Researcher: The surface this nanobody covers, on a Clostridium 4Fe-4S ferredoxin, combines helices, an exposed strand and a loop.

Target sequence: MGRKEMNTIIYYFTGTGNSLYIARETACYLGDCEIVPMAKLINEENIECNYDKVGIIFPIYYGGLPKIVLEFMNKLKVKEDTYVFAISTKGGTEGIPMKQIDSILKKQNNKLSFSHYVTMPDNYIKIYKVKDDEYIKNLIEKEKRILLRELNLVKDNKIKPIKKGLYYYTISPLYKSFIRSVNFKDQKLVIDGNCTRCGLCQKICPVDNIYLVNGFPSWKHECQQCMACIQACPKRSINIGKKTVNRKRYINPYVHVNDIINQKR

Starting binder: QVQLQESGGGLVQPGGSLRLSCAASGSFFTVLEMGWYRQVPGKERELVATINSGGRIDFADSARGRFTISRGNAKNTVYLQMNNLKPEDTAVYYCWSLTYGDTERVTWGQGTQVTVSS

Modelled complex:
């Protein structure tokens, strides 16, 4: 048995499939790689990782790590000599997520050795409109080509210094406010009369924040603001008040809804 | 756990054809996607072609129009038909699979040499 490539594990979190798509593309390029959803492991007390190379792949929420990703990182234990890399999917600003990861790893005598930001279609449709399908596919193809070139650094265990976040002092207070309130962001979600009681929203919620009453969704106030339930509803029946009613929905075109459902199992 | 068996490489004249095959074997897995990367020594890896469980196919620009990818009836086998081969197609061709069991996993094969004579 020849061991020709390093053992790699990639941990990911996704709301609408962008980060899962990137995790799969990364794994395919690096080879001999396990891809594990953070949501599947979040209820464990400790997450010990003995892999030599570890990837952390996630979307940016409010300039930083999604709450579930922050919780995962605080539970994750790696060896001191583990090569840790991170790739985030963003619609807009980069923020502070790589600094957050690096700081957590330094408490374990490790560091973030490489990071990269992938621009993807913005899925926060409260504020942003989803572009047409051709634009989306062209953007994804362009960003994939850039990613695959950058992954040669990861393949070779190169160290790429983490850029200092220009926004650290301005984003950190805003991020803290987001983290304090995100669990209650589901209070603004409404269901309309087009709901077919299919239950997909319950199935797709990565943190089991949705229960059904007579087939209609109700939220437990444990929201991550991942947009999965809003975006995946086949009838577009879940909305943030009136702001999203006429907005085009987005799920990454290379990921199936069932793949997102499976991330918590 | 998942193992890949590649075959079909070899030496061929310019303009010729080769058919590569790759079979995934092991226990308790479903194949989500299979594909081929190739690598010339000293150069970066290059995606050649992919096919997923739903039949979606993607090709690199260098392969489009000359290469065809297909899955076998058992869906654990992929074929790469390479036509009108050129010296620049000379590389080691690596099959890879994305599988789902308890988690998702990517496995690469050992590679098969394709040489287009000069």
């Amino acid at each position: 048995m020849g061991r020709k490539e390093m053992n790699t594990i990639i941990y990911y979190f996704t709301g609408t499939g962008n980060s899962l798509y990137i995790a799969r593309e990364t794994a395919c390029y690096l080879g001999d790689c396990e891809i594990v959803p953070m949501a599947k492991l979040i209820n464990e007390e400790n997450i010990e990782c003995n892999y030599d190379k570890v990837g952390i792949i996630f979307p940016i929420y409010y300039g930083g790590l999604p709450k579930i990703v922050l919780e995962f990182m605080n539970k994750l234990k790696v060896k001191e000599d583990t090569y840790v890399f991170a790739i985030s999917t963003k619609g807009g600003t980069e923020g502070i997520p790589m600094k957050q990861i690096d700081s957590i790893l330094k408490k374990q005598n490790n560091k973030l050795s490489f990071s990269h930001y992938v621009t993807m279609p913005d899925n926060y449709i409260k504020i942003y409109k989803v572009k047409d399908d051709e634009y989306i596919k062209n953007l994804i193809e362009k960003e994939k080509r850039i990613l695959l070139r950058e992954l040669n650094l990861v393949k070779d265990n190169k160290i790429k210094p983490i850029k200092k976040g220009l926004y650290y002092y301005t984003i950190s207070p805003l991020y803290k406010s987001f983290i304090r309130s995100v669990n209650f962001k589901d209070q603004k979600l409404v269901i309309d009369g087009n709901c077919t009681r299919c239950g997909l929203c319950q199935k797709i919620c990565p943190v089991d924040n949705i229960y059904l009453v007579n087939g209609f969704p109700s939220w437990k106030h444990e929201c991550q603001q991942c947009m999965a339930c809003i975006q995946a509803c086949p009838k577009r029946s879940i909305n943030i008040g009136k702001k999203t009613v006429n907005r085009k929905r987005y799920i990454n075109p290379y990921v199936h809804v069932n793949d997102i459902i499976n991330q918590k199992r | 756990q998942v193992q890949l068996q590649e075959s079909g490489g070899g030496l061929v004249q310019p303009g010729g054809s080769l058919r590569l095959s790759c079979a995934a074997s092991g226990s308790f897995f479903t194949v989500l996607e299979m594909g081929w990367y190739r690598q010339v020594p000293g150069k970066e890896r290059e995606l050649v072609a992919t096919i997923n469980s739903g039949g979606r196919i993607d090709f690199a620009d260098s392969a489009r129009g000359r290469f065809t990818i297909s899955r076998g009836n058992a869906k654990n086998t992929v074929y790469l038909q390479m036509n009108n081969l050129k010296p620049e197609d000379t590389a080691v061709y690596y099959c890879w699979s994305l599988t789902y069991g308890d988690t998702e996993r990517v496995t690469w094969g050992q590679g098969t040499q394709v040489t287009v004579s000069s």

Modeller: Numbering runs sequentially along each chain, without an antibody scheme. The binder's CDR3 pairs backbone to backbone with target residues D32, C33 and I35, while its framework rests against target Y29. Every structure here is predicted, and every effect comes from comparing computed interfaces rather than from measurement.

Researcher: With the starting binder as the template, do the replacements D58N, L98V and R105V push predicted affinity up or down?

Modeller: Far down. In the template, CDR2's D58 forms a salt bridge with target K144, while in CDR3, L98 leans on target R24 and R105 grazes the strand. Removing charges and shortening the leucine could each hurt, but this candidate has no reliable pose to inspect.

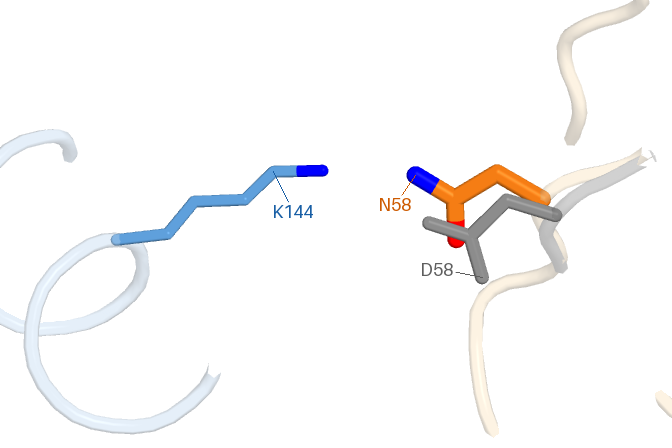
D58N beside target K144, overlaid on the template's pose, with the old side chain gray, the new orange and the target blue. In every panel, a dashed line is a polar contact in that particular model; a bond that most other predictions lack is treated as absent in the text.

Researcher: Would W96V, Y100A and V106M, all in CDR3, be a step backward?

Modeller: Yes, predicted binding worsens greatly. Binder V96 only brushes target C28, which the tryptophan lay against, and A100 loses a faint contact with target N262. M106 keeps the valine's contacts, but framework Y37 and R45 let go of target Y29, suggesting disturbed packing around that helix.

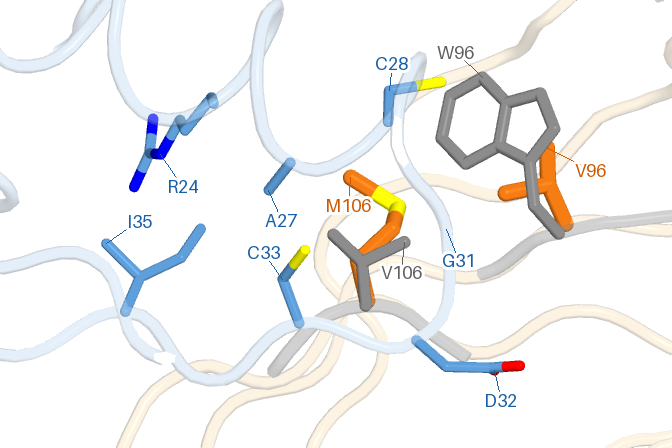
V106M and W96V near target A27, C28, D32 and C33.

Researcher: With just L98V and V106M, would the binder hold on more firmly?

Modeller: No, it is predicted to hold far less firmly, with no dependable pose. The original side chains fit against target R24, A27 and C28, so size may matter here. Both replacements appeared in earlier poor candidates, but neither is isolated.

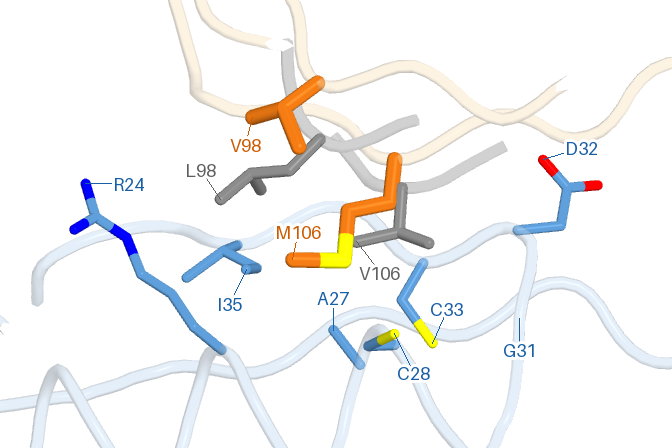
V106M and L98V near target R24, A27 and C28.

Researcher: Do F28S, R56N and T103I reduce binding?

Modeller: No, predicted binding holds about level, and the template stays. CDR1 position 28 makes no lasting contact either way. In CDR2, N56 gives up packing on target Y254 but removes a positive charge near target K137, effects that may cancel. In CDR3, I103 trades a hydrogen bond to target E34 for packing against it.

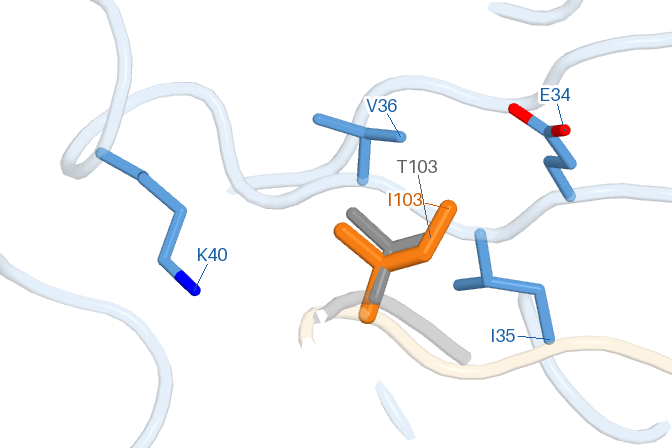
T103I beside target E34, I35, V36 and K40.

Researcher: D102Q, R105Y and V106N would impair recognition of the target. True?

Modeller: True, predicted recognition is badly impaired, and the candidate cannot be placed confidently. In CDR3, glutamine lacks the charge that paired D102 with target K40, and polar asparagine probably suits target A27 and C28 less than valine does. The bulky tyrosine's share is unknown.

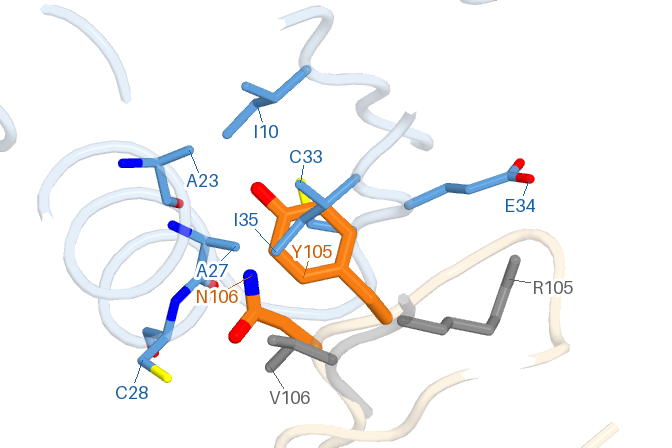
R105Y and V106N overlaid on the template's pose, near target A27, C28, C33 and E34.

Researcher: What is the expected outcome of Y100D, T103L and R105K?

Modeller: Probably much diminished binding, with no trustworthy pose. Binder L103 cannot make threonine's hydrogen bond to target E34, though isoleucine was tolerated there. Binder Y100 and R105 made only glancing contacts, so the old interface leaves this loss largely unexplained.

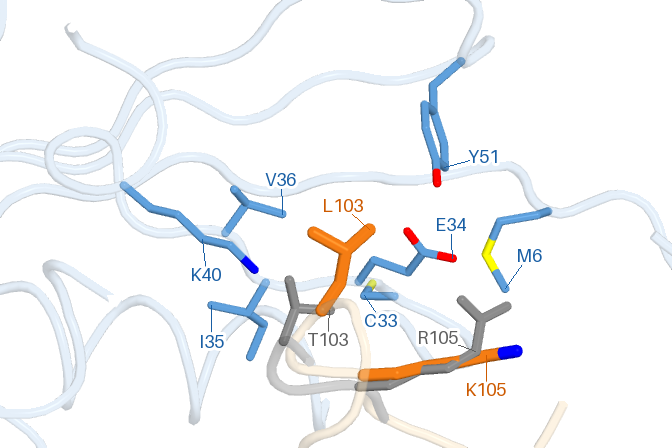
T103L and R105K near target C33, E34, V36 and K40.

Researcher: In your opinion, do F28G and Y100R move affinity up or down?

Modeller: Up, in the prediction, and this candidate becomes the template. Where CDR3's tyrosine skimmed target N262, R100 forms a salt bridge with target D259. That plausibly outweighs its nearness to the target's positive R24 and the lost bridge between binder D102 and target K40. Binder G28 makes no steady contact, though an indirect contribution is possible.

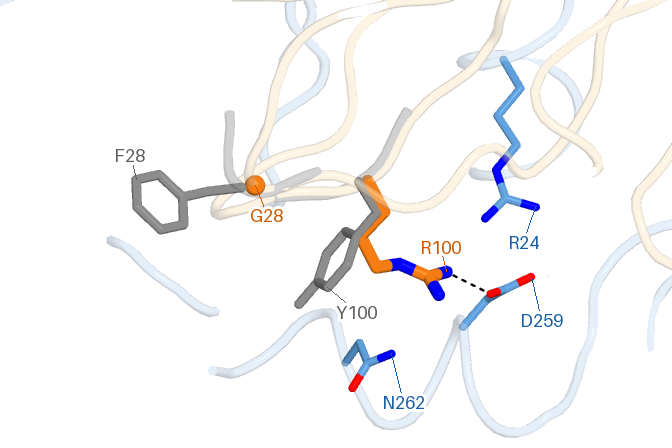
Y100R and F28G, with target R24, D259 and N262.

Researcher: Would L32D, R56N and T107S set this template back?

Modeller: Yes, modelled binding worsens sharply. The CDR1 aspartate loses leucine's light touch on target R24, N56 leaves target Y254, and CDR3's S107 still grazes target D32. Framework contacts with target Y29 disappear, although binder R105 gains a bridge to target E34. Since R56N was tolerated earlier, L32D seems the likelier cause.

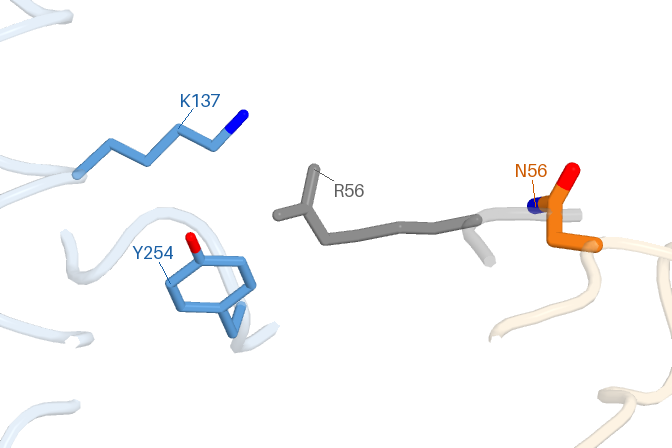
R56N beside target K137 and Y254.

Researcher: Given G54M, R56Q and T103I, would the binder grip more firmly?

Modeller: Yes, more firmly by prediction, and all three enter the template. In CDR2, M54 lies against target Y254, V255 and H256, where glycine made no lasting contact. Q56 still covers target Y254, hydrogen-bonds to the target's P253 backbone instead, and removes the like charge near target K137. Binder D61 and R105 gain bridges to target R145 and E34, respectively. I103 repeats its trade from the level candidate, so the CDR2 pair probably matters more.

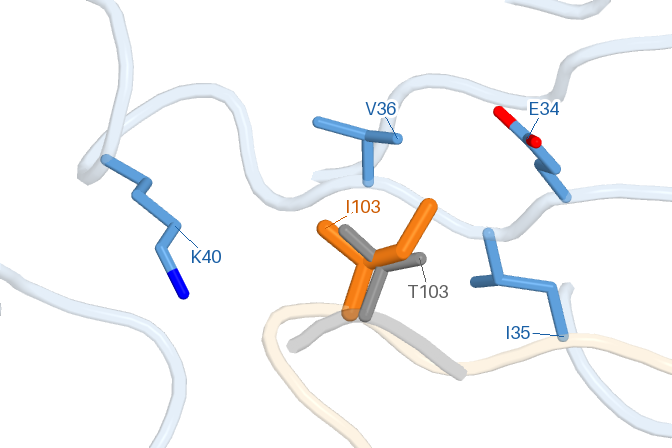
T103I with target E34, I35, V36 and K40.

Researcher: Do E33A, S53D and I57T reduce binding?

Modeller: No, they increase predicted binding and join the template. CDR1's A33 removes an acid near target E25, and CDR2's D53 hydrogen-bonds to target H256, which serine did not. Either could help. Binder position 57 remains out of steady contact, while framework L47 now meets target L148.

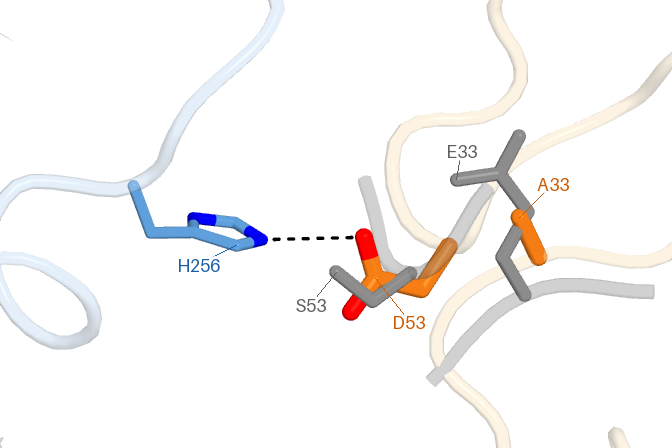
S53D and E33A, with target H256.

Researcher: L32F, T50R and M54L would impair recognition. True?

Modeller: True, severely so in the prediction. Binder F32 adds packing on target R24 and D259. CDR2's R50 bridges to target E25 but brings a like charge near target K144, which threonine merely brushed. L54 keeps only H256 of methionine's three target partners, and framework contacts with target Y29 thin out. The losses apparently outweigh the additions.

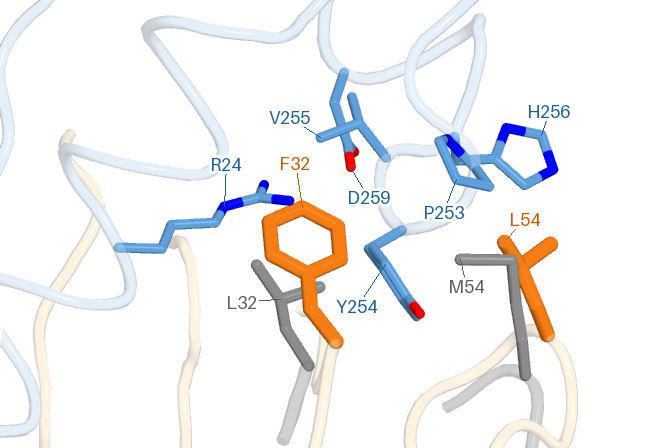
M54L and L32F near target R24, Y254, V255, H256 and D259.

Researcher: What should we expect from Q56F, E104Y and R105T?

Modeller: Probably far weaker binding, and no reliable pose emerges. In the template, CDR3's E104 and R105 pair with the target's oppositely charged R24 and E34, and Q56 hydrogen-bonds to target P253. None of the new side chains can reproduce those interactions, which may explain the drop.

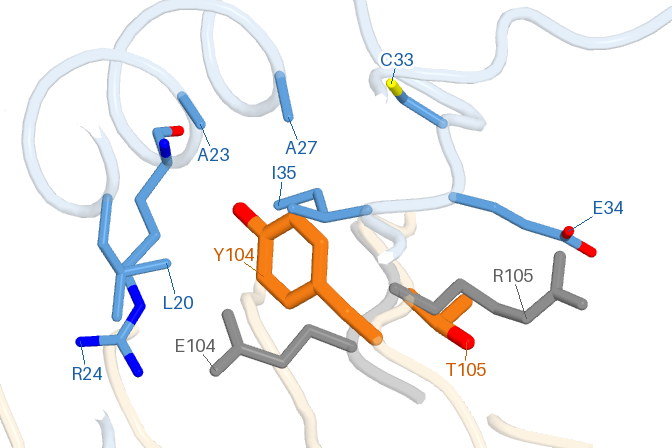
E104Y and R105T overlaid on the template's pose, near target R24, E34 and I35.

Researcher: Do R100H and R105G push affinity up or down?

Modeller: Computed affinity falls steeply. The arginines' bridges to target D259 and E34 vanish, leaving H100 without a steady partner and G105 just skimming the strand. The pose shifts, and binder L47 and I103 come away from target L148 and V36. Those charges may help keep CDR3 aligned.

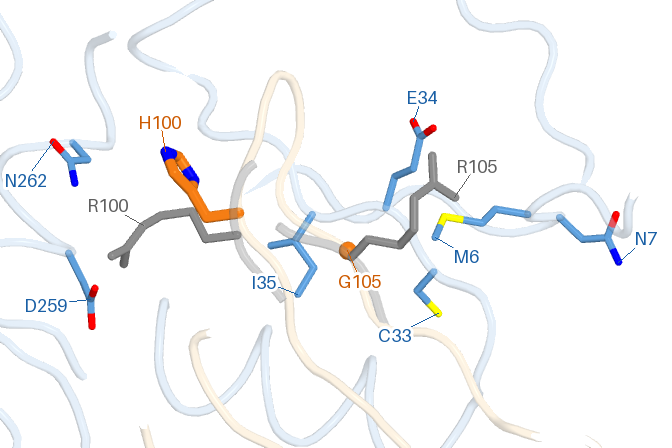
R105G and R100H near target C33, E34, D259 and N262.

Researcher: Would D102Y, E104Y and V106Y be a step backward?

Modeller: Yes, a large one for predicted binding, with the pose left uncertain. The original CDR3 residues all hydrogen-bond to the target through their backbones. Three bulky rings might obstruct that close approach, besides removing the acid facing target R24.

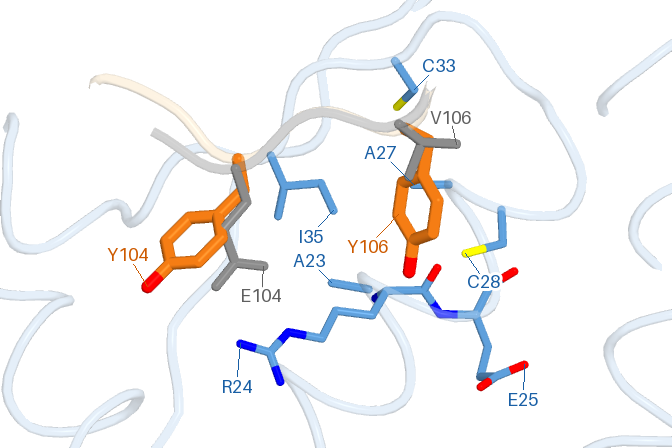
V106Y and E104Y overlaid on the template's pose, near target R24, A27, C28 and I35.

Researcher: With T50L, E104I and T107I, would the binder hold more firmly?

Modeller: No, it is expected to hold much less firmly, and its placement is unresolved. Both threonines hardly touch the target, so suspicion falls on E104I. Isoleucine might still rest against target I35, but it offers target R24 no countercharge.

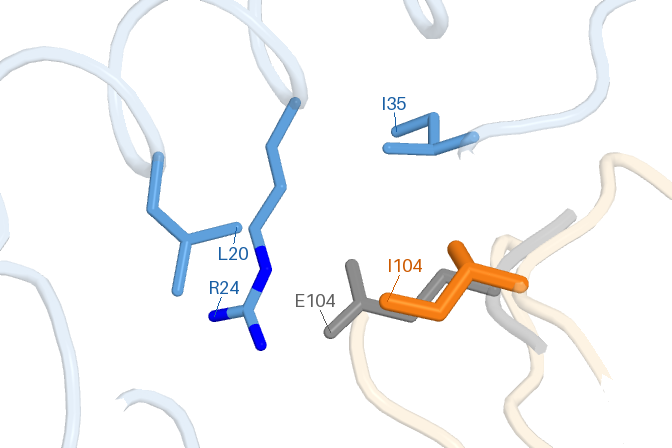
E104I beside target L20, R24 and I35.

Researcher: Do L32D and T107N reduce binding?

Modeller: Yes, predicted binding drops greatly, without a credible pose. Binder L32 and T107 only grazed target R24 and D32, so contacts do not explain it. The leucine might support the binder's own loops, but both L32D candidates also alter position 107.

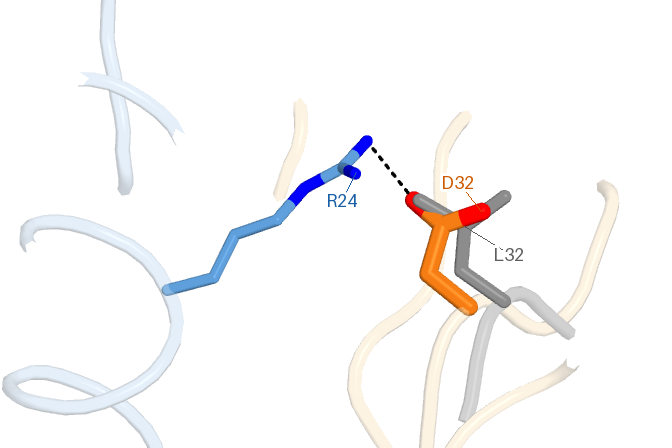
L32D beside target R24.

Researcher: Which design comes out best overall?

Modeller: The template carrying F28G, E33A, S53D, G54M, R56Q, I57T, Y100R and T103I. It is predicted to bind far better than the start, with a confidently modelled interface.

Final sequence: QVQLQESGGGLVQPGGSLRLSCAASGSGFTVLAMGWYRQVPGKERELVATINDMGQTDFADSARGRFTISRGNAKNTVYLQMNNLKPEDTAVYYCWSLTRGDIERVTWGQGTQVTVSS

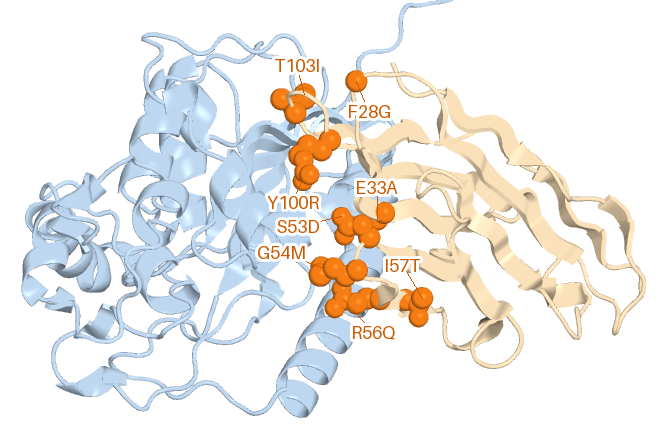
The whole final complex, with the target pale blue, the binder pale orange and side chains differing from the start as orange spheres.

Researcher: What does this target want from a binder?

Modeller: The predictions favor a CDR3 that pairs with the target's strand and matches its charges: acidic E104 for target R24, and R100 and R105 for target D259 and E34. Nonpolar W96, L98 and compact V106 cover the neighbouring helix, helped by framework Y37, R45 and W108.

In CDR2, they favor long, flexible M54 against the target's Y254 to H256 loop, hydrogen bonds from D53 and Q56, and acidic D58 facing target K144. Small, neutral A33 in CDR1 avoids an acid near target E25.

They disfavor candidates that remove the charge at binder position 104, replace R105 even with lysine, shrink 96 or 98, make 106 bulky or polar, put aspartate at 32, or loosen the framework's contact with target Y29. Because the replacements always came in groups, each single-position preference remains an inference.